The target was a bacterial ATP-binding protein, or possibly one domain of it, with the sequence: MSEAGKLYFLCGKMAAGKSTLARELAQRGAAILLVQDEWLEHLFPDDIVDVPAFAKFSARLRAALTDHICTLLSRGTSVVLDFPGNTRTQRAWFRELLKRAKADHELHFIDAPDELCKAQLRDRSRHLAVGTPWTTDAEFDAITKFFQPPTADEGFNVIRCQRAQGAGDDRREGSATRPIQNTDEPV

Its binding site combined helices and loops, and the binder was an antibody Fv that began as: VH: EVQLVESGGGLVQPKGSLKLSCAASGFTLSDYFMNWVRQAPGKGLEWVARILVEKNNYATYYADSVKDRFTISRDDSQSMLYLQMNNLKTEDTAMYYCVREEPVKIGSVFFHYFDYWGQGTLVTVSA VL: DIQMTQSTSSLSASLGDRVTISCRASQDVDMYLNWYQQKPDGTVKVLIYYVSILASGVPSRFSGSGSGTDYSLTISNLEQEDIATYFCQQAFGDPWTFGGGTKLEIK

Predicted starting complex, target first:
Amino acid sequence: MSEAGKLYFLCGKMAAGKSTLARELAQRGAAILLVQDEWLEHLFPDDIVDVPAFAKFSARLRAALTDHICTLLSRGTSVVLDFPGNTRTQRAWFRELLKRAKADHELHFIDAPDELCKAQLRDRSRHLAVGTPWTTDAEFDAITKFFQPPTADEGFNVIRCQRAQGAGDDRREGSATRPIQNTDEPV
Amino acid sequence: EVQLVESGGGLVQPKGSLKLSCAASGFTLSDYFMNWVRQAPGKGLEWVARILVEKNNYATYYADSVKDRFTISRDDSQSMLYLQMNNLKTEDTAMYYCVREEPVKIGSVFFHYFDYWGQGTLVTVSA
Amino acid sequence: DIQMTQSTSSLSASLGDRVTISCRASQDVDMYLNWYQQKPDGTVKVLIYYVSILASGVPSRFSGSGSGTDYSLTISNLEQEDIATYFCQQAFGDPWTFGGGTKLEIK
Repeated sequence: MSEAGKLYFLCGKMAAGKSTLARELAQRGAAILLVQDEWLEHLFPDDIVDVPAFAKFSARLRAALTDHICTLLSRGTSVVLDFPGNTRTQRAWFRELLKRAKADHELHFIDAPDELCKAQLRDRSRHLAVGTPWTTDAEFDAITKFFQPPTADEGFNVIRCQRAQGAGDDRREGSATRPIQNTDEPV
Repeated sequence: EVQLVESGGGLVQPKGSLKLSCAASGFTLSDYFMNWVRQAPGKGLEWVARILVEKNNYATYYADSVKDRFTISRDDSQSMLYLQMNNLKTEDTAMYYCVREEPVKIGSVFFHYFDYWGQGTLVTVSA
Repeated sequence: DIQMTQSTSSLSASLGDRVTISCRASQDVDMYLNWYQQKPDGTVKVLIYYVSILASGVPSRFSGSGSGTDYSLTISNLEQEDIATYFCQQAFGDPWTFGGGTKLEIK
């Protein structure tokens, strides 16, 4: 019996916990995790300085990865995509992958309250390096206006992940700050 | 208090040269992308040039109308921005504004806007 | 280049009025639309970014709206200090471009 890999991808508001869940899914499913922001940072560390640059390089990344992801899936390797999936247009690429690879899938929808997401964004921003984005409540609201939860006509197998208030508002002493950690510093 | 003060404007003949300066205070210049924007008399605003920071190797960008004639540069240690203008033309006559760029990226959304403007320095190119 | 059109170049209104200034882009700018105020003495400041987000220190009587190619700036309860020229600007395409401006005067 041949067995194709499974494709996992995510949908959730800013700071809802998508990256954490993506890592968990990769561990649980023995899947390869791909993170768009990590790829873009490694390939184009100094080039993504405006909207035209982001659109250009993110499209190049997707084009470069499409055949590779499909090959992984067809050979029985599962893949988790930590890539943008909050709009119908963004999810169209996932549908293309599924169609080409004829793979099984799960769309994990993280359902978190806006106030939880805003609180987590404010907490993250307190100790960020200069030049790191600070998302205000008004900016969150403006971006969230375009959030499109998955609908039945899209045909995805949706797994709903309810975030309880306080899950990200947890005062975890050991992880409250990773003091002086520079995430973009080369070794 | 953020301040941007331009200087170096004046009257110059066509094909002449002029160097504009912008003194920045109230913020750390090295943290910000900087721009020049100009306004011809009785006209609207036109973006002219952009310079990034050390992380980006001080990359520069120019409007087609000034490419190869203008050079934007910065001295972060002295908090200065410059615009060297060569081979000036009558259409370069304008008020030149030193402008700070607020580049905020949140997910895939960029909030790019010019948050602080100087008062401008007038350049007149006339035969 | 993306052309930004403010069809009204000049506008007169009375104190306390509600005024709307229009801006049209030659193509969809995906909400990357900002508004600037230029006072008569030439000083310029940002009012609104990303269509509707007020910049720091901007009074709540200013608001912005729109999508796609059509955007507007609204000033409610017009005050004397609002005498200025207002410019829209797109930050979607290269190069960034401005509208021609709308000069607002008090009757």

Numbering is sequential along each chain; H: and L: mark the binder's heavy and light chains, and unprefixed residues belong to the target. One side of the site ran from D46 to F54, and the other comprised the P133–T135 loop and a helical face from A138 to F146. Each trial mutated the best design so far, termed the template. All structures were computer models, and the effects on binding were predicted from them rather than measured.

## Trial 1

In L:V51T + L:F92L, the original valine had no stable target contact, while the phenylalanine lay against target V51. The variant showed improved predicted binding and became the template. L:L92 still met V51 and L:T51 made no lasting contact, but the pose shifted. A smaller hydrophobic residue apparently sufficed at L:92, although the contacts did not explain the gain.

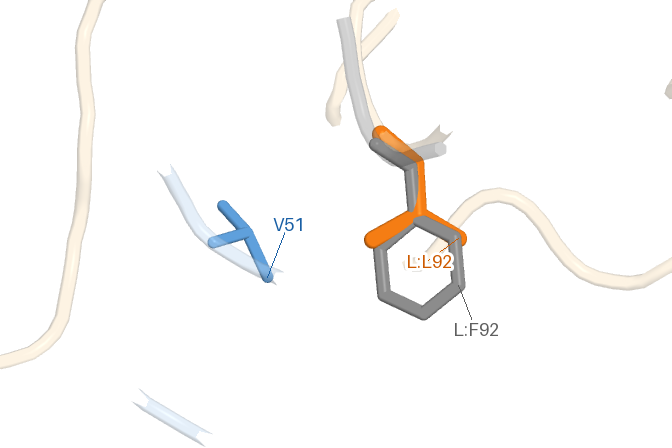
L:F92L beside target V51, with the old side chain in gray, the new one in orange and the target in blue. Here and below, any dashes link polar atoms that lie close in one sampled model; the description keeps to bonds found in a majority of the models.

## Trial 2

L:Y50S + L:I53F altered two residues on the helical face, where the tyrosine covered A142 and F146 and the isoleucine touched A138, E139 and A142. The pair was predicted to weaken the interaction greatly and was discarded. The variant could not be placed reliably on the target. Loss of the tyrosine ring or crowding by phenylalanine could have been responsible.

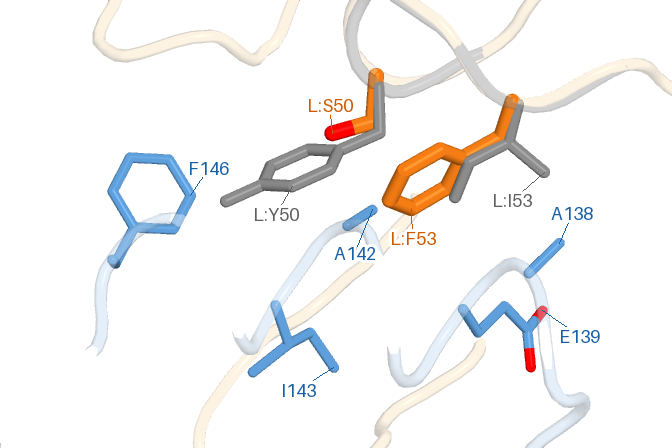
L:Y50S + L:I53F laid onto the earlier design's pose, with target A138, E139, A142, I143 and F146.

## Trial 3

Before H:F33Y + L:S52I + L:I53V, H:F33 rested on V49, L:S52 grazed K145, and L:I53 spanned A138, E139 and A142. The computed outcome was essentially a tie with the template, which was retained. In a shifted pose, H:Y33 kept V49, L:I52 reached A142 and L:V53 held only A138, while H:F110 left V49. New packing at L:52 may have offset the shorter reach of valine.

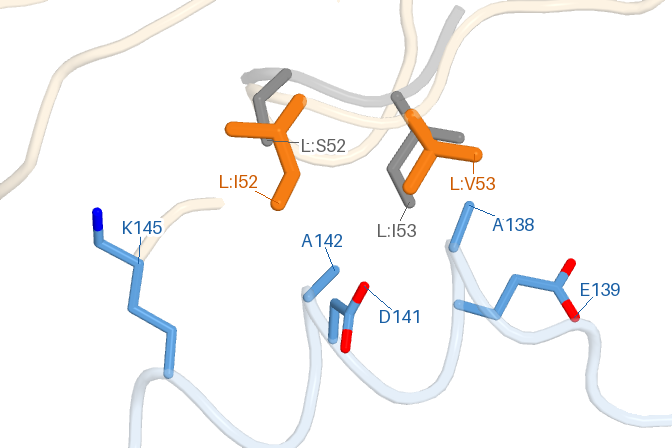
L:S52I + L:I53V near target A138, E139, D141, A142 and K145.

## Trial 4

H:R50L + L:L92M replaced an arginine that formed a salt bridge with D50 and a leucine that touched V51. Relative to the template, predicted affinity was lowered, and neither mutation was kept. The binder shifted: H:L50 found no stable partner, L:M92 only brushed V51 and P52, and L:Y50 lost F146. Removing the positive charge opposite D50 was a likely cost, though looser light-chain packing may have contributed.

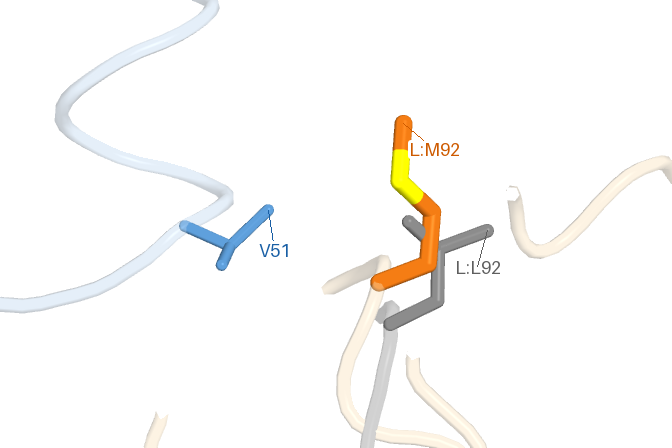
L:L92M next to target V51.

## Trial 5

L:Y32H + L:Y50D exchanged two tyrosines, the first lying on V51 and the second on A142 and F146. Once these mutations were made, the modelled interaction was severely undermined, and the template stood. L:H32 retained V51, but L:D50 disengaged. As the pose moved, H:K105 lost F54 and H:H112 lost its hydrogen bond to the V49 backbone. A short, charged aspartate probably suited the nonpolar helical patch poorly.

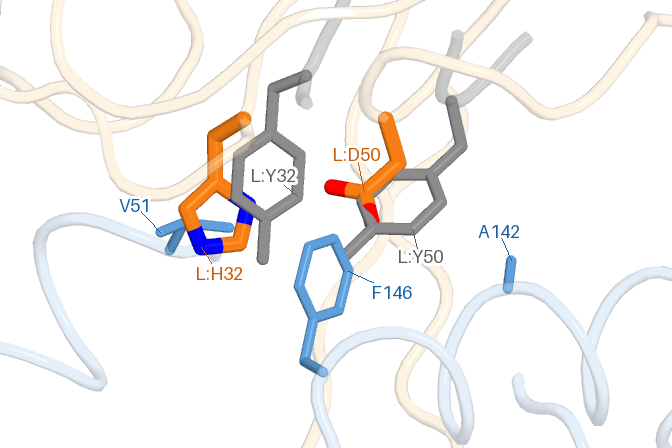
L:Y32H + L:Y50D with target V51, A142 and F146.

## Trial 6

H:L52F + H:F111D enlarged a leucine that contacted V49 and put an acid in place of a ring lying against E139 and I143. Predicted association was strongly disfavored relative to the template, and the variant was dropped. No dependable pose emerged, leaving the cause uncertain. Aspartate might have been repelled by E139 while giving up hydrophobic contact, or phenylalanine might have crowded V49.

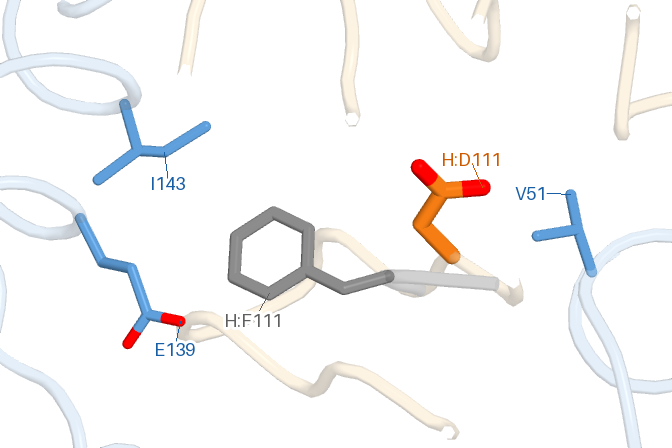
H:F111D with target V51, E139 and I143.

## Trial 7

In H:K55L + L:Y50F, the lysine had leaned on D46 and the tyrosine on A142 and F146. The variant showed reduced predicted binding and was set aside. Both new residues kept the same partners, so the contacts offered no explanation. Either the tyrosine hydroxyl or the positive charge near D46 may have mattered.

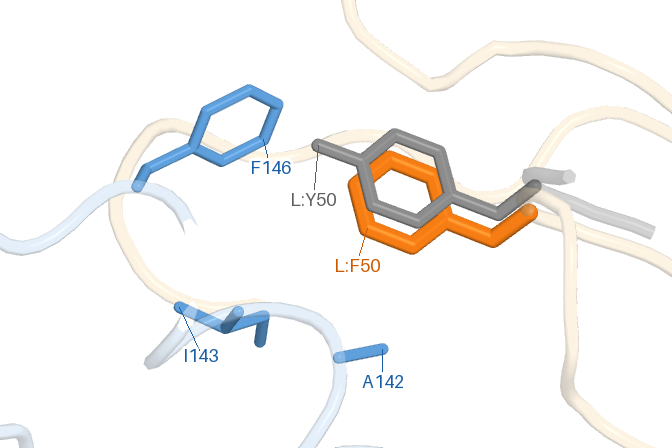
L:Y50F beside target A142, I143 and F146.

## Trial 8

H:K105L + H:F110E changed CDR-H3, where the lysine touched F54 and the phenylalanine contacted V49, D50, V51 and F54. The pair was predicted to strengthen the interaction, and this design became the template.

The interface rearranged. H:L105 settled against P133 and W134, with its backbone hydrogen-bonded to T135, and H:E110 met P133. H:V109 gained V51 and F54, H:F111 gained V51, and H:I106 released M14, T135 and E139. The benefit plausibly came from gripping the P133–T135 loop while neighboring residues covered the hydrophobic surface vacated by H:F110, but neither mutation could be credited alone.

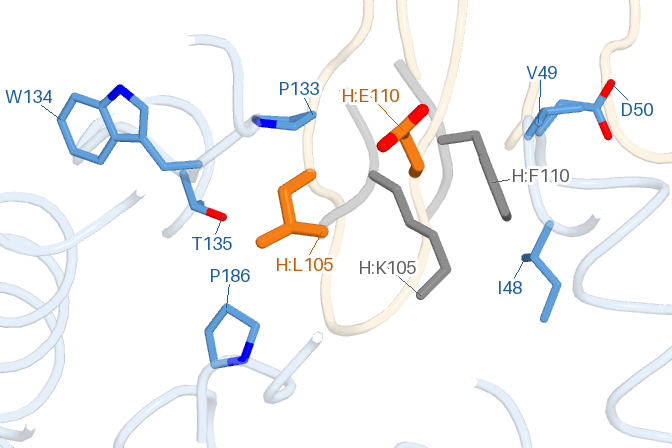
H:K105L + H:F110E among target residues including V49, D50, P133, W134 and T135.

## Trial 9

H:L105Y + L:Y50R replaced the leucine on P133 and W134 and the tyrosine that now lay on I143 and F146. Against the template, the computed outcome was a large loss, and both mutations were rejected. In an altered pose, H:Y105 kept P133 and the backbone bond to T135 but lost W134, while L:R50 had no persistent contact. Arginine, like aspartate, seemed a poor substitute for a ring on this nonpolar patch, though the bulkier H:Y105 may also have fitted badly.

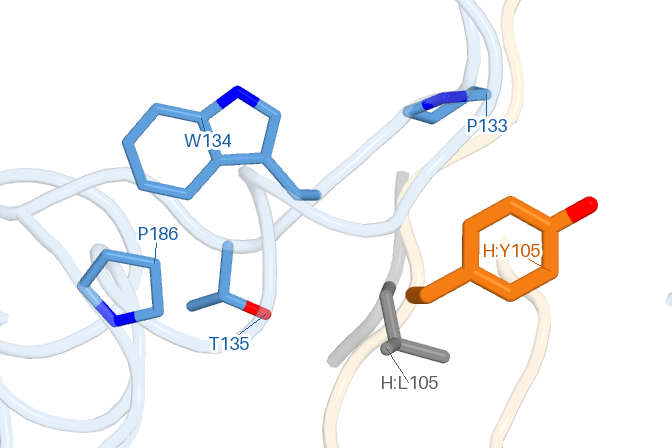
H:L105Y with target P133, W134, T135 and P186.

## Trial 10

H:I106L + L:M31A + L:I53L varied three residues facing the helix: H:I106 on I143, L:M31 on F146, and L:I53 on E139 and A142. Predicted affinity rose above that of the template, and all three were carried forward. Each position retained its partners, while L:L53 added A138 and H:S108 gained F54. A better fit between nonpolar surfaces was the likely reason, although the individual contributions were not separated.

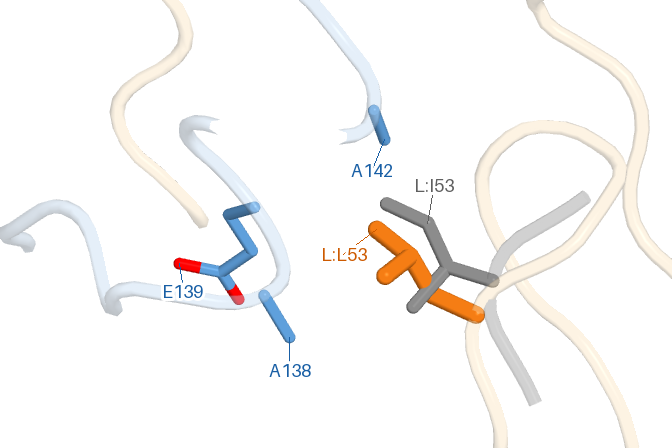
L:I53L beside target A138, E139 and A142.

## Trial 11

H:E110N + L:A91V replaced a glutamate resting on P133 and an alanine in marginal contact with V51 and P52. With these mutations in place, the modelled interaction remained about as strong, and the template was unchanged. H:N110 formed a backbone-to-backbone hydrogen bond with V51, and L:V91 stayed peripheral. H:K55 gained D46, but H:R50 lost its bond to the V49 backbone. These changes may have cancelled, and the negative charge at H:110 appeared dispensable.

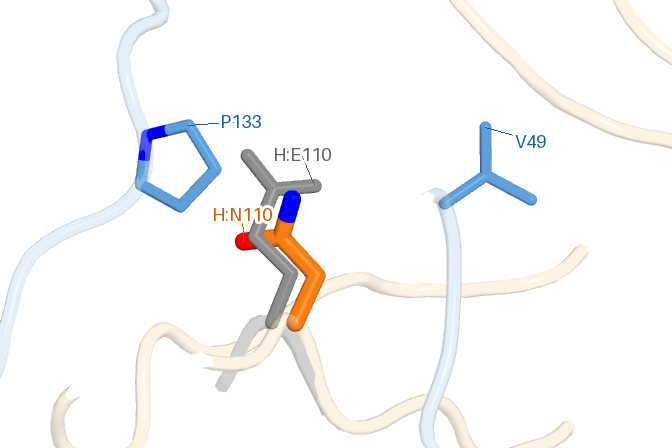
H:E110N with target V49 and P133.

## Trial 12

L:A91V + L:D94L changed the same alanine at the edge of V51 and P52, along with an aspartate lying against P52. Association was predicted to be far less favorable than for the template, which was kept. The binder repositioned, leaving L:V91 without a stable contact, while L:L94 touched V49 and bonded through its backbone to D50. New contacts arose with E41, P45 and D46, but the H:R50 salt bridge to D50, H:L52 packing on V49 and the H:S108 hydrogen bond to D37 disappeared. Because L:A91V had been tolerated in trial 11, L:D94L was the likelier cause.

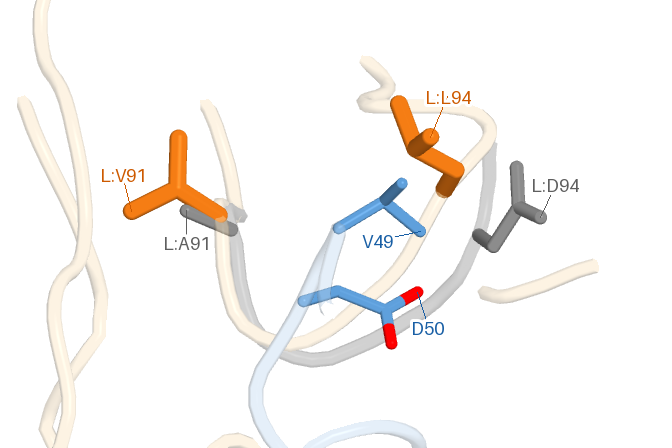
L:A91V + L:D94L near target V49 and D50, with the old binder laid onto the new pose.

## Trial 13

In L:A91V + L:W96F, the alanine had skimmed V51 and P52, and the tryptophan had pressed against D50. The variant showed essentially unchanged predicted binding and was not adopted. L:V91 remained marginal, L:F96 contacted P52 instead of D50, and H:R50 again lost its bond to the V49 backbone. The smaller ring seemingly traded one useful contact for another.

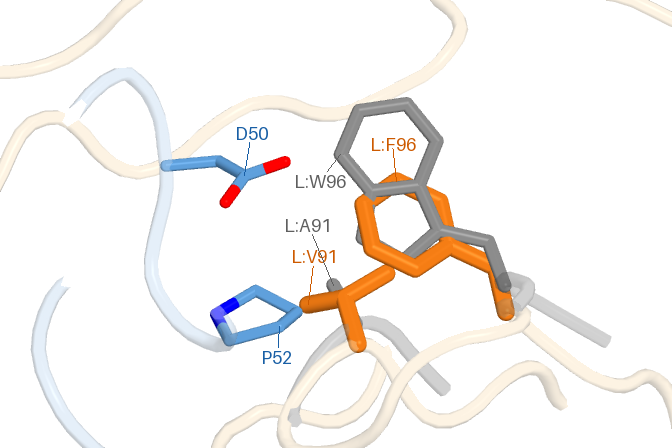
L:A91V + L:W96F beside target D50 and P52.

## Trial 14

H:H112P + L:G93A removed a histidine that hydrogen-bonded to the V49 backbone and touched D50, together with a glycine that scarcely reached P52. The combination was predicted to weaken the interaction sharply and was discarded. L:A93 met P52, but H:P112 made no stable contact. The shifted binder gained contacts through H:Y32 and H:Y61, yet lost the D50 salt bridge, H:L52 on V49 and H:S108 on F54. Proline cannot donate a hydrogen bond and restricts the backbone, which made it a plausible cause, although losing glycine's flexibility could also have mattered.

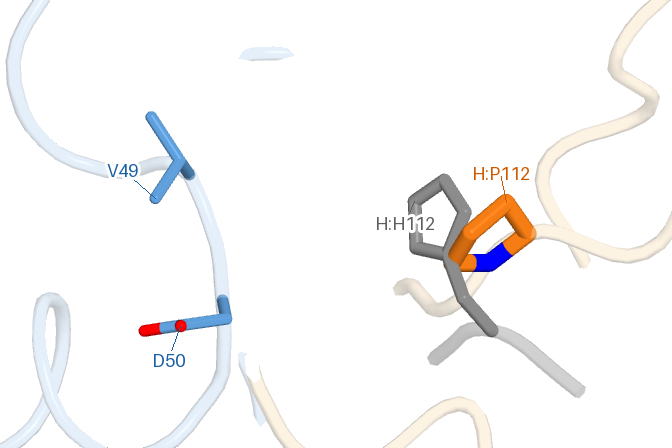
H:H112P with target V49 and D50.

## Trial 15

H:L105I + L:D94A replaced the leucine that lay on P133 and W134, with backbone bonds to W134 and T135, and the aspartate on P52. Compared with the template, the predicted result was a large loss, and neither mutation was retained. H:I105 kept only the T135 bond, while the L:A94 backbone bonded to D50. New hydrogen bonds reached G131, P45 and D46, but the D50 salt bridge, H:L52 on V49 and the H:S108 bond to D37 were lost, as in trial 12. This recurrence suggested that L:D94 helped maintain the pose, though isoleucine's branching near the backbone may have added to the cost.

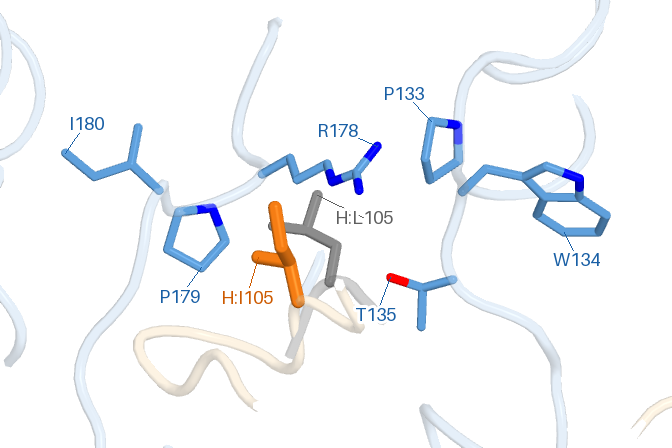
H:L105I among target residues including P133, W134 and T135.

## The resulting design

The best design came from trial 10 and was predicted to bind far better than the starting Fv. It carried H:K105L + H:I106L + H:F110E + L:M31A + L:V51T + L:I53L + L:F92L, and its interface was modelled with confidence.

Its sequence was: VH: EVQLVESGGGLVQPKGSLKLSCAASGFTLSDYFMNWVRQAPGKGLEWVARILVEKNNYATYYADSVKDRFTISRDDSQSMLYLQMNNLKTEDTAMYYCVREEPVLLGSVEFHYFDYWGQGTLVTVSA VL: DIQMTQSTSSLSASLGDRVTISCRASQDVDAYLNWYQQKPDGTVKVLIYYTSLLASGVPSRFSGSGSGTDYSLTISNLEQEDIATYFCQQALGDPWTFGGGTKLEIK

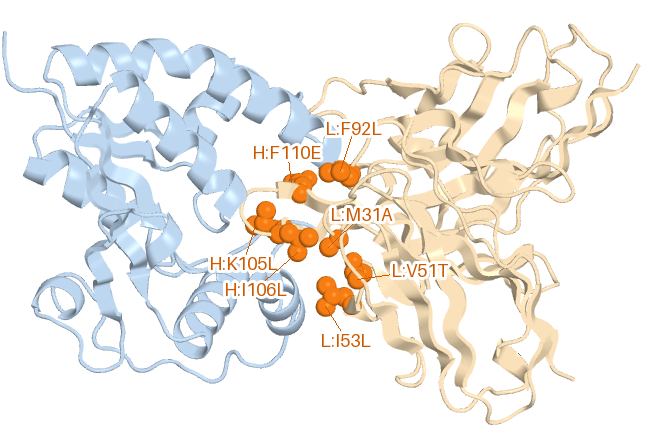
The final complex, with the target in pale blue, the binder in pale orange and side chains that differ from the start as orange spheres.

Since mutations always came in groups, the preferences of single positions remained inferences. Around V49 and D50, the predictions favored arginine at H:50 for the salt bridge and histidine at H:112 for a hydrogen bond to the target backbone, flanked by an aromatic H:33 and a leucine at H:52. H:V109, H:F111 and L:Y32 covered V51, H:S108 bonded to D37, and L:D94 sat against P52. Across the site, the models favored leucine at H:105 on P133 and W134, and a largely nonpolar surface of H:L106, L:A31, L:Y50 and L:L53 against the helix, with L:Y49 hydrogen-bonded to E139.

The predictions tolerated asparagine at H:110, valine at L:91 and phenylalanine at L:96. They disfavored designs that put small or charged residues at L:50, placed an acid at H:111 or proline at H:112, or replaced H:R50, H:L105 or L:D94.